Q: The site on this target, a DUF4442 domain-containing protein from Parvularculaceae, features a loop methionine nestled between helices of a 75-residue minibinder.

The target is: MDAREMVKASMVNMVPFARELGVELTEVGDGSAAGRLALNDGIKNHIGTMHAGAMFTLGETVSGGASSGTFAEQLMSIRPLAAQATIRYLKIAKGDLTATAKTSDSGDVLRDRLAADGKVMFTVSVAIMDETGEEVAAMSVDWSVKKL

The starting binder is: MFDFSGLSPSELLKELRKFGKKEVTTPEEFAELYMLIQRLYDILSRDGDDTLMEEFKEYVRDAGENMRRVLRRNQ

Modelled complex:
């Protein structure tokens, strides 16, 4: 199993809150990740659609997948931290959600900065789509990664 | 799955060394190792035991190199 497949398979055990909501990572790449969250009774808001907090959790988790995918081969020797996140709620979500995440710089650039400086800060952009294909939320998550 | 509660920083480091002698873990073991490393770093950073912190960093460096070696071999 390669490092990014291990990160993808392990994420459910690293983030119990995301697992409880039903968040799943579907792809983990170099500076990228994707995930999904099926609508269920435990994460509905008062009008029966996806709770805003569940949308945030989906996006934050997938952003962590993009960060961890970038540094997958050295994950045991780094300290990642989400320093700040913003989310814009664009439309009322219909049904199940998917999320895609991308780092602000290529994985090679981020890994080179980590090697040179012992730390690196970067942003992960997340698009959250509903089952009709509409973008229902957009996130920006600022990550800080340092060597242990 | 081993329960880390109630262990001193020295005992946690001993458990980390035993865990890290294994080659290639399941996703569950991978997650446990990752979380143990993060927890031990947090404890050592707050409590300021420089000797244990240096032992921890040595382990992390060795484990990182070994994991990269194993992943390249198993591609």
């Amino acid at each position: 199993m390669d490092a990014r497949e291990m990160v993808k398979a392990s994420m459910v055990n690293m983030v119990p809150f995301a697992r409880e909501l039903g968040v799943e990572l579907t792809e983990v790449g170099d500076g990228s990740a994707a995930g999904r969250l099926a609508l269920n009774d435990g994460i509905k808001n008062h009008i029966g659609t996806m709770h805003a907090g569940a949308m945030f959790t989906l996006g934050e988790t997938v952003s962590g997948g993009a960060s961890s995918g970038t540094f997958a081969e050295q994950l045991m020797s780094i300290r990642p931290l989400a320093a700040q996140a913003t989310i814009r709620y664009l439309k009322i979500a219909k049904g199940d959600l998917t999320a895609t995440a991308k780092t602000s710089d290529s994985g090679d650039v981020l890994r080179d900065r980590l090697a040179a400086d012992g730390k690196v800060m970067f942003t992960v952009s997340v698009a959250i789509m509903d089952e009709t294909g509409e973008e229902v939320a957009a996130m920006s998550v600022d990550w800080s990664v340092k060597k242990l | 799955m081993f329960d880390f509660s109630g262990l001193s920083p020295s005992e946690l480091l001993k458990e980390l060394r035993k865990f890290g002698k294994k080659e290639v873990t399941t996703p569950e073991e991978f997650a446990e190792l990752y979380m143990l490393i993060q927890r031990l770093y947090d404890i050592l950073s707050r409590d300021g035991d420089d000797t244990l912190m240096e032992e921890f960093k040595e382990y992390v460096r060795d484990a990182g190199e070994n994991m990269r070696r194993v992943l390249r071999r198993n591609q």

How do they meet?

A: That methionine, target Met76, lies against Phe30, Leu33, Tyr34 and Ile37 of the binder's second helix and Met67 of its third. Farther along the second helix, binder Gln38, Tyr41 and Asp42 meet target Arg79, on a strand. All structures and binding effects here are computed, not measured, and may be mistaken. Each step makes swaps in the parent, the best binder so far.

Q: Which way does binding move with E28R/Y34L/Y41W?

A: Sharply down, by prediction. Binder Leu34 misses target Pro80, which tyrosine reached. Trp41 lies along the target but gives up the hydrogen bond to its Lys146, while position 28 still only grazes its Asn13. No single swap can be blamed.

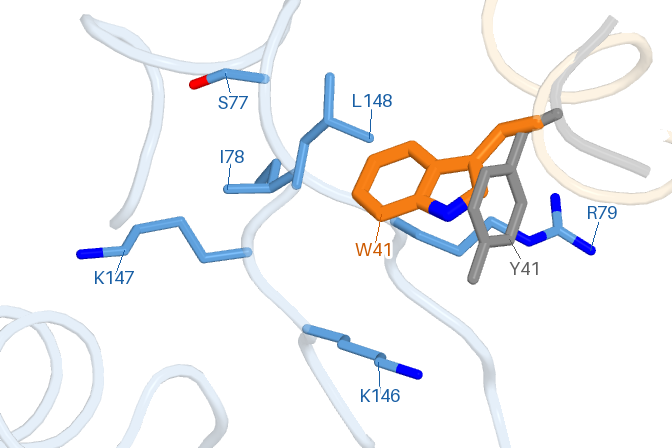
Y41W near target Arg79, Lys146 and Leu148, with the old side chain gray, the new orange and target residues blue. Each close-up shows one of several predicted models, with close polar atoms joined by dashes; the text follows the consensus of the predictions, so the two can differ.

Q: Which describes T25M/F30L/Q38D, a stronger binder than the parent or a weaker one?

A: A far weaker one is predicted, with no reliable placement on the target. In the parent, Phe30 rests against target Met6, Met14, Leu75 and Met76, and Gln38 hydrogen-bonds to target Arg79 and the Ile78 backbone. Shortening both may undermine those contacts.

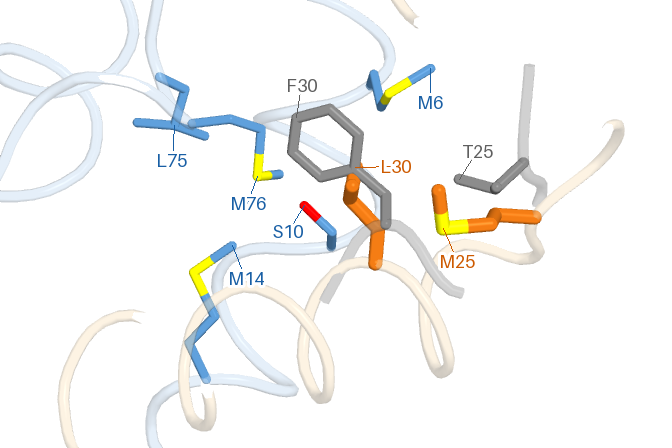
F30L and T25M, with target Met6, Met14, Leu75 and Met76.

Q: Is I37F/K57F/V60N expected to keep, gain or lose binding?

A: It is expected to lose a great deal. The new phenylalanines retain contact with target Met76 and Leu148, and binder Asn60 adds a hydrogen bond to the Met76 backbone. Binder Tyr41 lets go of target Lys146, but the contacts hardly explain so large a drop.

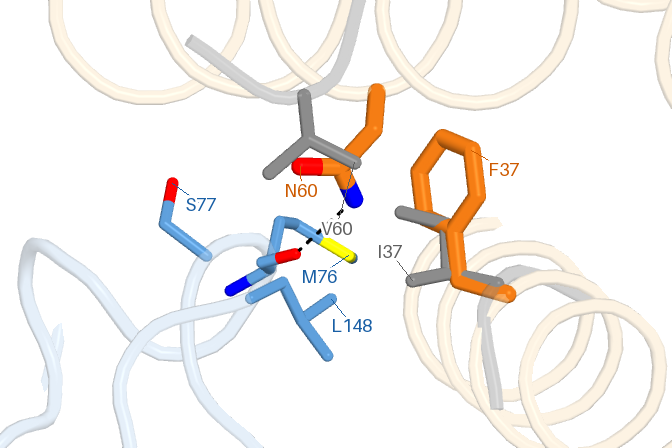
V60N and I37F, with target Met76, Ser77 and Leu148.

Q: Would E28S/Y34V/Q38M set the binder back?

A: Yes, predicted binding worsens greatly. Binder Val34 falls short of target Met76 and Pro80. Met38 touches the target, but its side chain cannot replace glutamine's hydrogen bonds to target Ile78 and Arg79. Either loss could matter.

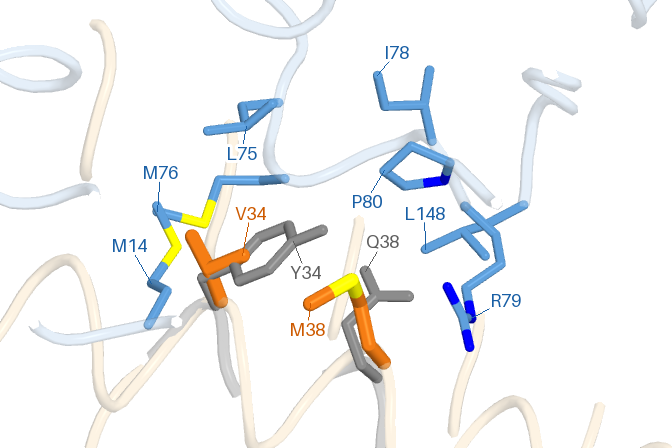
Y34V and Q38M, with target Met76, Ile78, Arg79 and Pro80.

Q: Is I37L/D42L/L71P stronger or weaker than the parent?

A: Weaker, as modelled. Binder Leu37 still meets target Met76, but Leu42 cannot form aspartate's salt bridge with target Arg79. Binder Pro71 loses contact with target Ala3 and, lacking a backbone amide hydrogen, may also disturb the third helix.

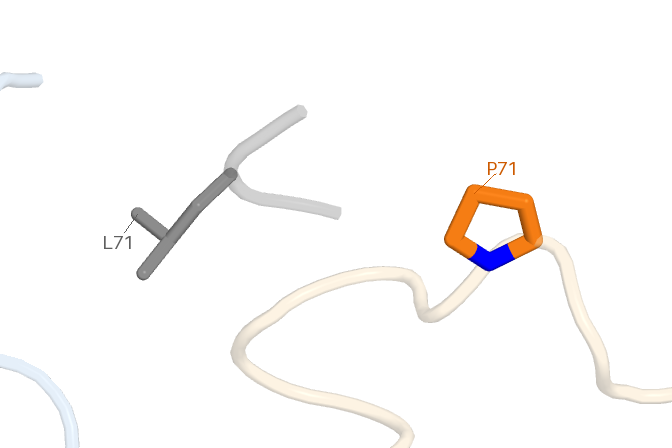
L71P, with the old binder laid onto the new pose.

Q: In which direction does A31V/Y41R/T51P take binding?

A: Computed binding deteriorates. Binder Val31 trades target Asn13 for Ser10, and position 51 stays off the interface. Binder Arg41 keeps only target Leu148, perhaps because its positive charge is unwelcome beside target Arg79 and Lys146.

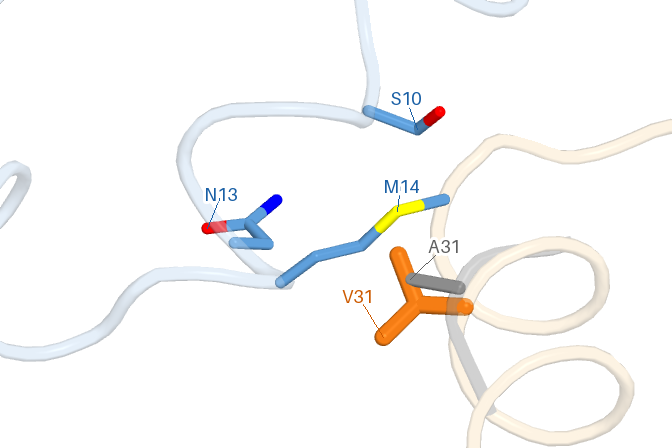
A31V, with target Ser10, Asn13 and Met14.

Q: Does V60Q make a stronger binder or a weaker one?

A: A stronger one by prediction, and it becomes the parent. Valine, on the binder's third helix, simply leaned on target Ser77. Glutamine hydrogen-bonds to that serine and the target's Met76 backbone, and touches its Leu148. A long side chain ending in an amide seems to suit this loop's polar groups, even though binder Phe30 loses target Met14 and binder Tyr34 loses target Pro80.

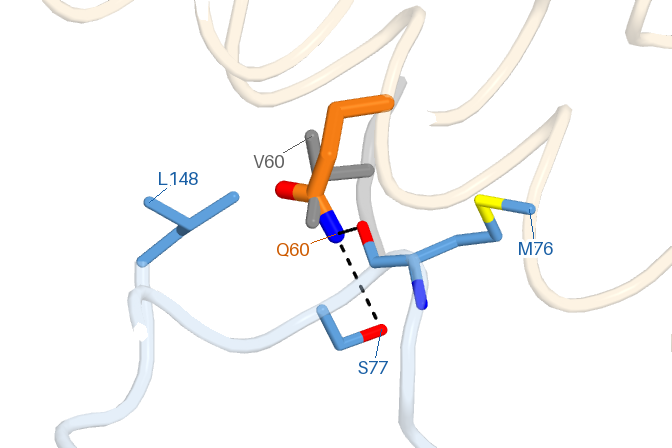
V60Q, with target Met76, Ser77 and Leu148.

Q: Should F30L alone keep, gain or lose binding?

A: The prediction is a loss. In this parent, Phe30 touches target Met6, Val7, Ser10, Leu75 and Met76. Leucine misses Val7 and Leu75, and binder Gln60 loses its bond to target Ser77. The smaller side chain probably underfills this largely nonpolar patch.

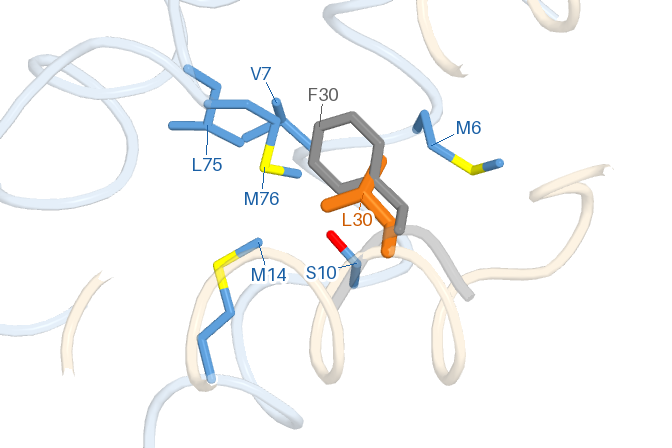
F30L, with target Met6, Val7, Leu75 and Met76.

Q: Would F30W/Q38R/Y41V be a move backward?

A: Yes, modelled binding worsens greatly. Binder Trp30 keeps most of phenylalanine's contacts, but target Arg79 loses both its hydrogen bond from binder position 38 and its salt bridge with binder Asp42. The new arginine may repel it. Binder Val41 also fails to reach target Lys146.

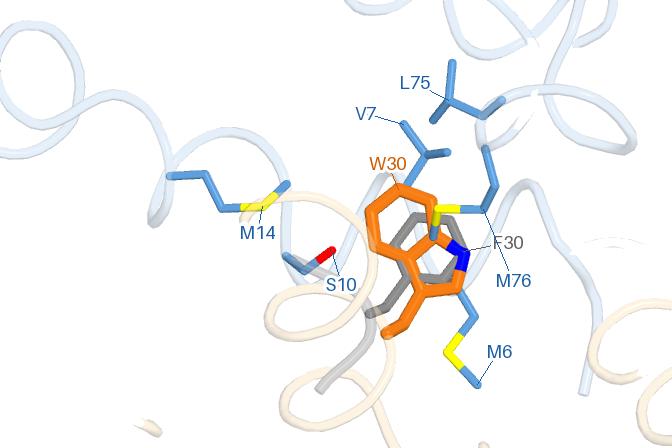
F30W, with target Met6, Val7, Leu75 and Met76.

Q: Is R72K stronger or weaker?

A: Neither: it is predicted to be about on par, and the parent stays. Arg72, on the binder's third helix, forms a salt bridge with target Glu73, whereas lysine finds no lasting partner. That bridge apparently contributes little.

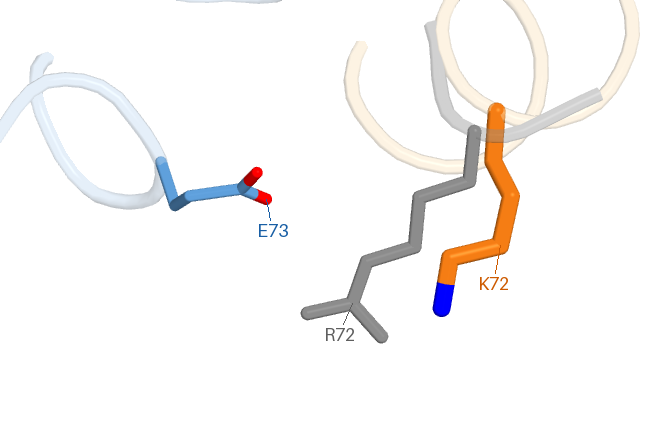
R72K, with target Glu73.

Q: How does binding shift with E28L/Q60L/Q75H?

A: Downward, in the prediction. Binder Leu60 still touches target Leu148, but its side chain cannot hydrogen-bond to target Met76 or Ser77. That is a plausible cause, though binder position 75 also loosens its contact with target Asp2.

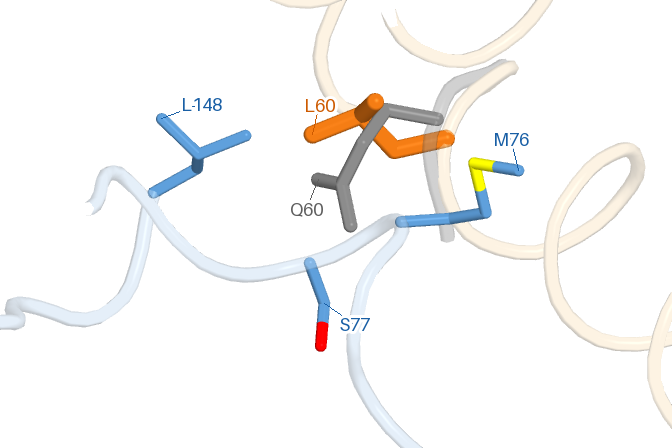
Q60L, with target Met76, Ser77 and Leu148.

Q: Is Y41F better described as stronger or weaker?

A: Neither; it is modelled as roughly equivalent and is not carried forward. Without the hydroxyl, binder Phe41 loses the hydrogen bond to target Lys146, while its ring lies against target Arg79 and Leu148. The bond looks dispensable.

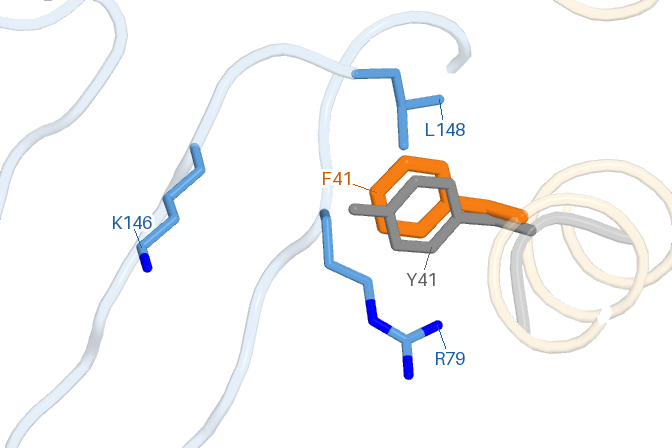
Y41F, with target Arg79, Lys146 and Leu148.

Q: Is T26L/F56V/L71M likely to keep, gain or lose binding?

A: A heavy loss is expected. Binder Leu26 and Val56 drop faint contacts, Met71 adds target Glu73, and the whole binder shifts, taking its Phe30 off target Val7 and Leu75. Shrinking binder Phe56 might alter how the helices fit together, but no swap is isolated.

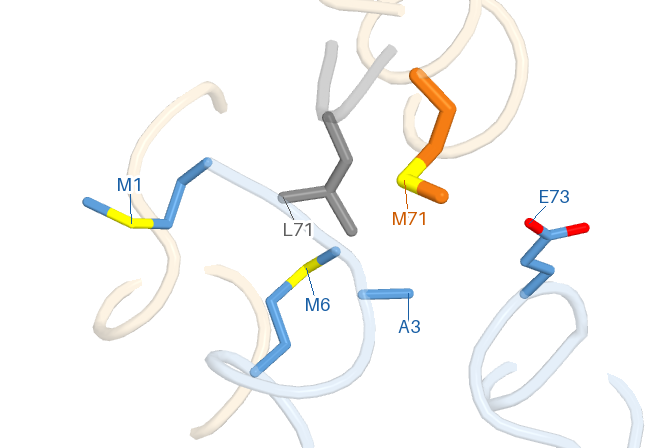
L71M, with target Met1, Ala3, Met6 and Glu73.

Q: Would A31V/Q60V/L71V be a setback?

A: Yes, a large one for predicted binding. Returning binder position 60 to valine removes the hydrogen bonds to target Met76 and Ser77. Binder Val31 and Val71 both pick up target neighbors, so a wider spread of contacts need not mean a better fit.

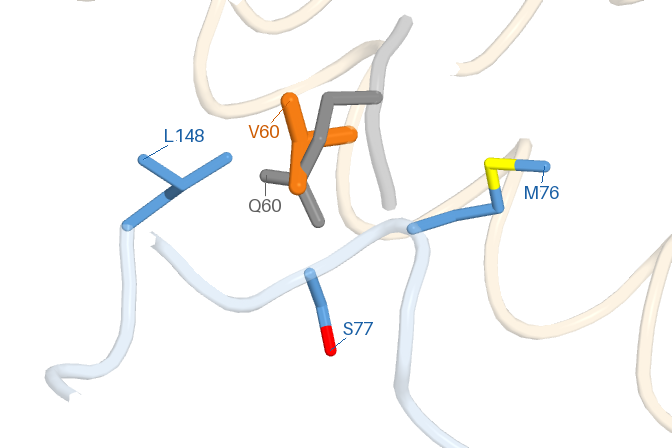
Q60V, with target Met76, Ser77 and Leu148.

Q: Does F30Y bind more strongly or more weakly than the parent?

A: About equally, as computed, so the parent stands. Binder Tyr30 exchanges target Val7 for Met14 and keeps target Leu75 and Met76. Since leucine here lost Leu75 and fared worse, an aromatic ring's reach may be what counts.

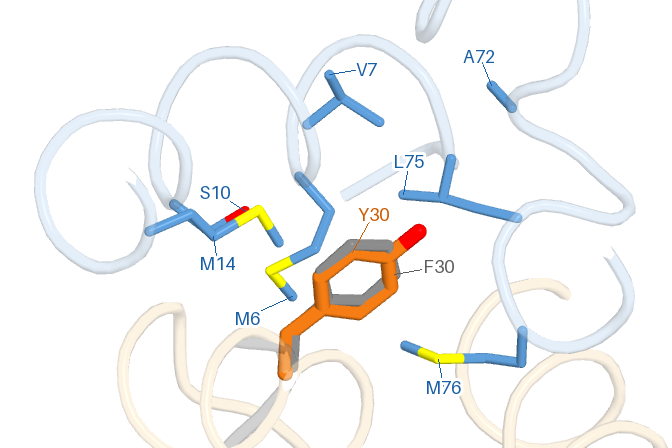
F30Y, with target Val7, Met14, Leu75 and Met76.

Q: Which way does S10E/Y34F/M67F send binding?

A: Predicted binding improves, and all three swaps join Gln60 in the new parent. Binder Phe34 keeps target Met14, Leu75 and Met76 and regains Pro80, a nonpolar group that may prefer a ring without a hydroxyl. Binder Phe67 takes over methionine's contact with target Met76, and binder Glu10 stays off the interface. Binder Arg68 also gains a hydrogen bond to target Ser77. The credit cannot be divided among the swaps.

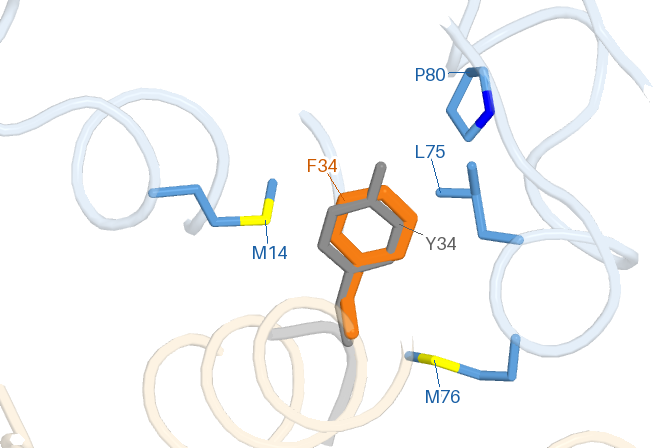
Y34F, with target Met14, Leu75, Met76 and Pro80.

Q: Would Y41L keep, gain or lose binding?

A: It is expected to keep about the same binding, and the parent is unchanged. Binder Leu41 stays against target Arg79 while giving up target Lys146 and Leu148, so even the ring seems optional here.

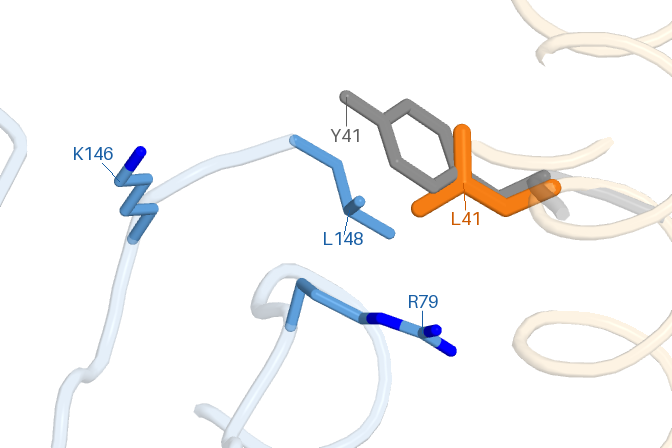
Y41L, with target Arg79, Lys146 and Leu148.

Q: Does L33Y/F34I/R68K take the binder backward?

A: Yes, computed binding falls steeply. Binder Tyr33 still meets target Met76, but Ile34 misses target Pro80, as leucine and valine did. Binder Lys68 loses arginine's hydrogen bond to target Ser77, and binder Gln38 loses its bond to the target's Ile78 backbone. Several losses may add up.

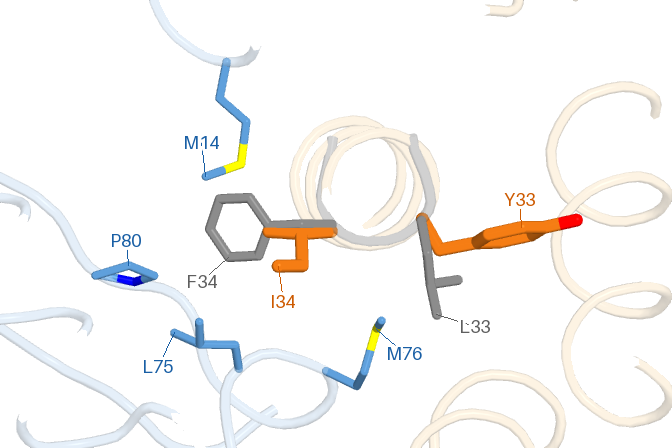
F34I and L33Y, with target Met14, Leu75, Met76 and Pro80.

Q: Is P27K/L33D/Y41H stronger or weaker?

A: Far weaker by prediction, and the complex is too uncertain to show new contacts. In the parent, Pro27 sits against target Met1, Met6, Ala9 and Ser10, and Leu33 against target Met76. Putting charges into these mostly nonpolar surroundings is probably costly, while the part played by binder His41 is unclear.

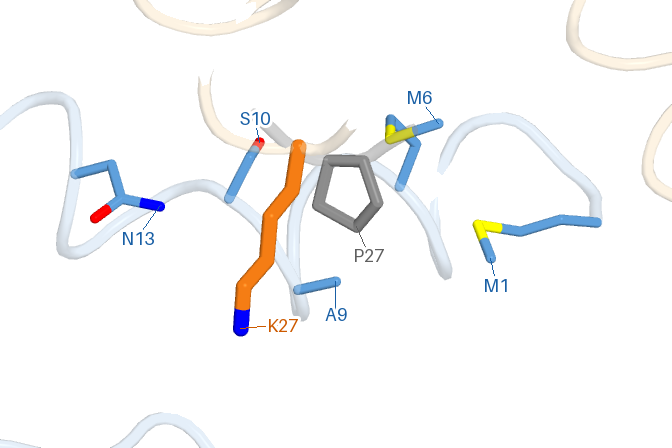
P27K, with target Met1, Met6, Ala9 and Ser10.

Q: Which design comes out best overall?

A: The one carrying S10E/Y34F/V60Q/M67F, which is predicted to bind far better than the start and has a confidently modelled interface.

Its sequence is: MFDFSGLSPEELLKELRKFGKKEVTTPEEFAELFMLIQRLYDILSRDGDDTLMEEFKEYQRDAGENFRRVLRRNQ

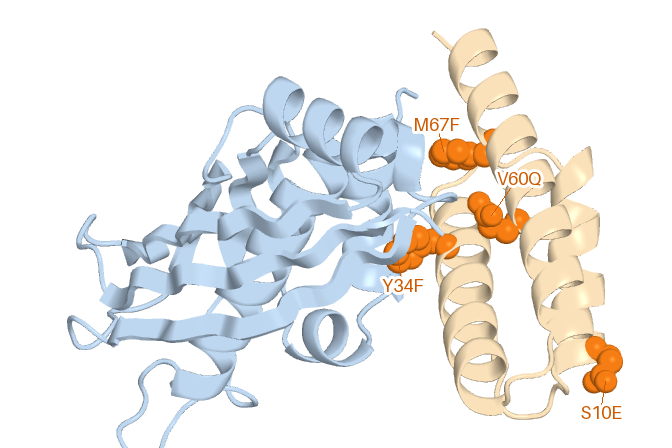
The whole final complex, with the target pale blue, the binder pale orange and side chains that differ from the start as orange spheres.

Q: What does this target want from a binder?

A: The predictions favor a nonpolar cradle for target Met76, built from binder positions 30, 33, 34, 37 and 67. At 30, phenylalanine or tyrosine does better than leucine. At 34, they favor a ring lying across target Met14, Leu75 and Met76, though the aliphatic alternatives only appear alongside other swaps.

Around that cradle they favor well-placed polar groups. The clearest is binder Gln60, hydrogen-bonding to target Ser77 and the Met76 backbone. Binder Gln38 and Asp42, facing the target's Ile78 and Arg79, also look worth keeping, on evidence from combined swaps. There is more freedom at binder position 41, which accepts phenylalanine or leucine, and at 72, which accepts lysine.

The predictions lean against shrinking the binder's rings at 30 and 34 or removing its amide at 60. More tentatively, they discourage charges at binder positions 27 and 33, positive side chains facing target Arg79, and proline at binder position 71.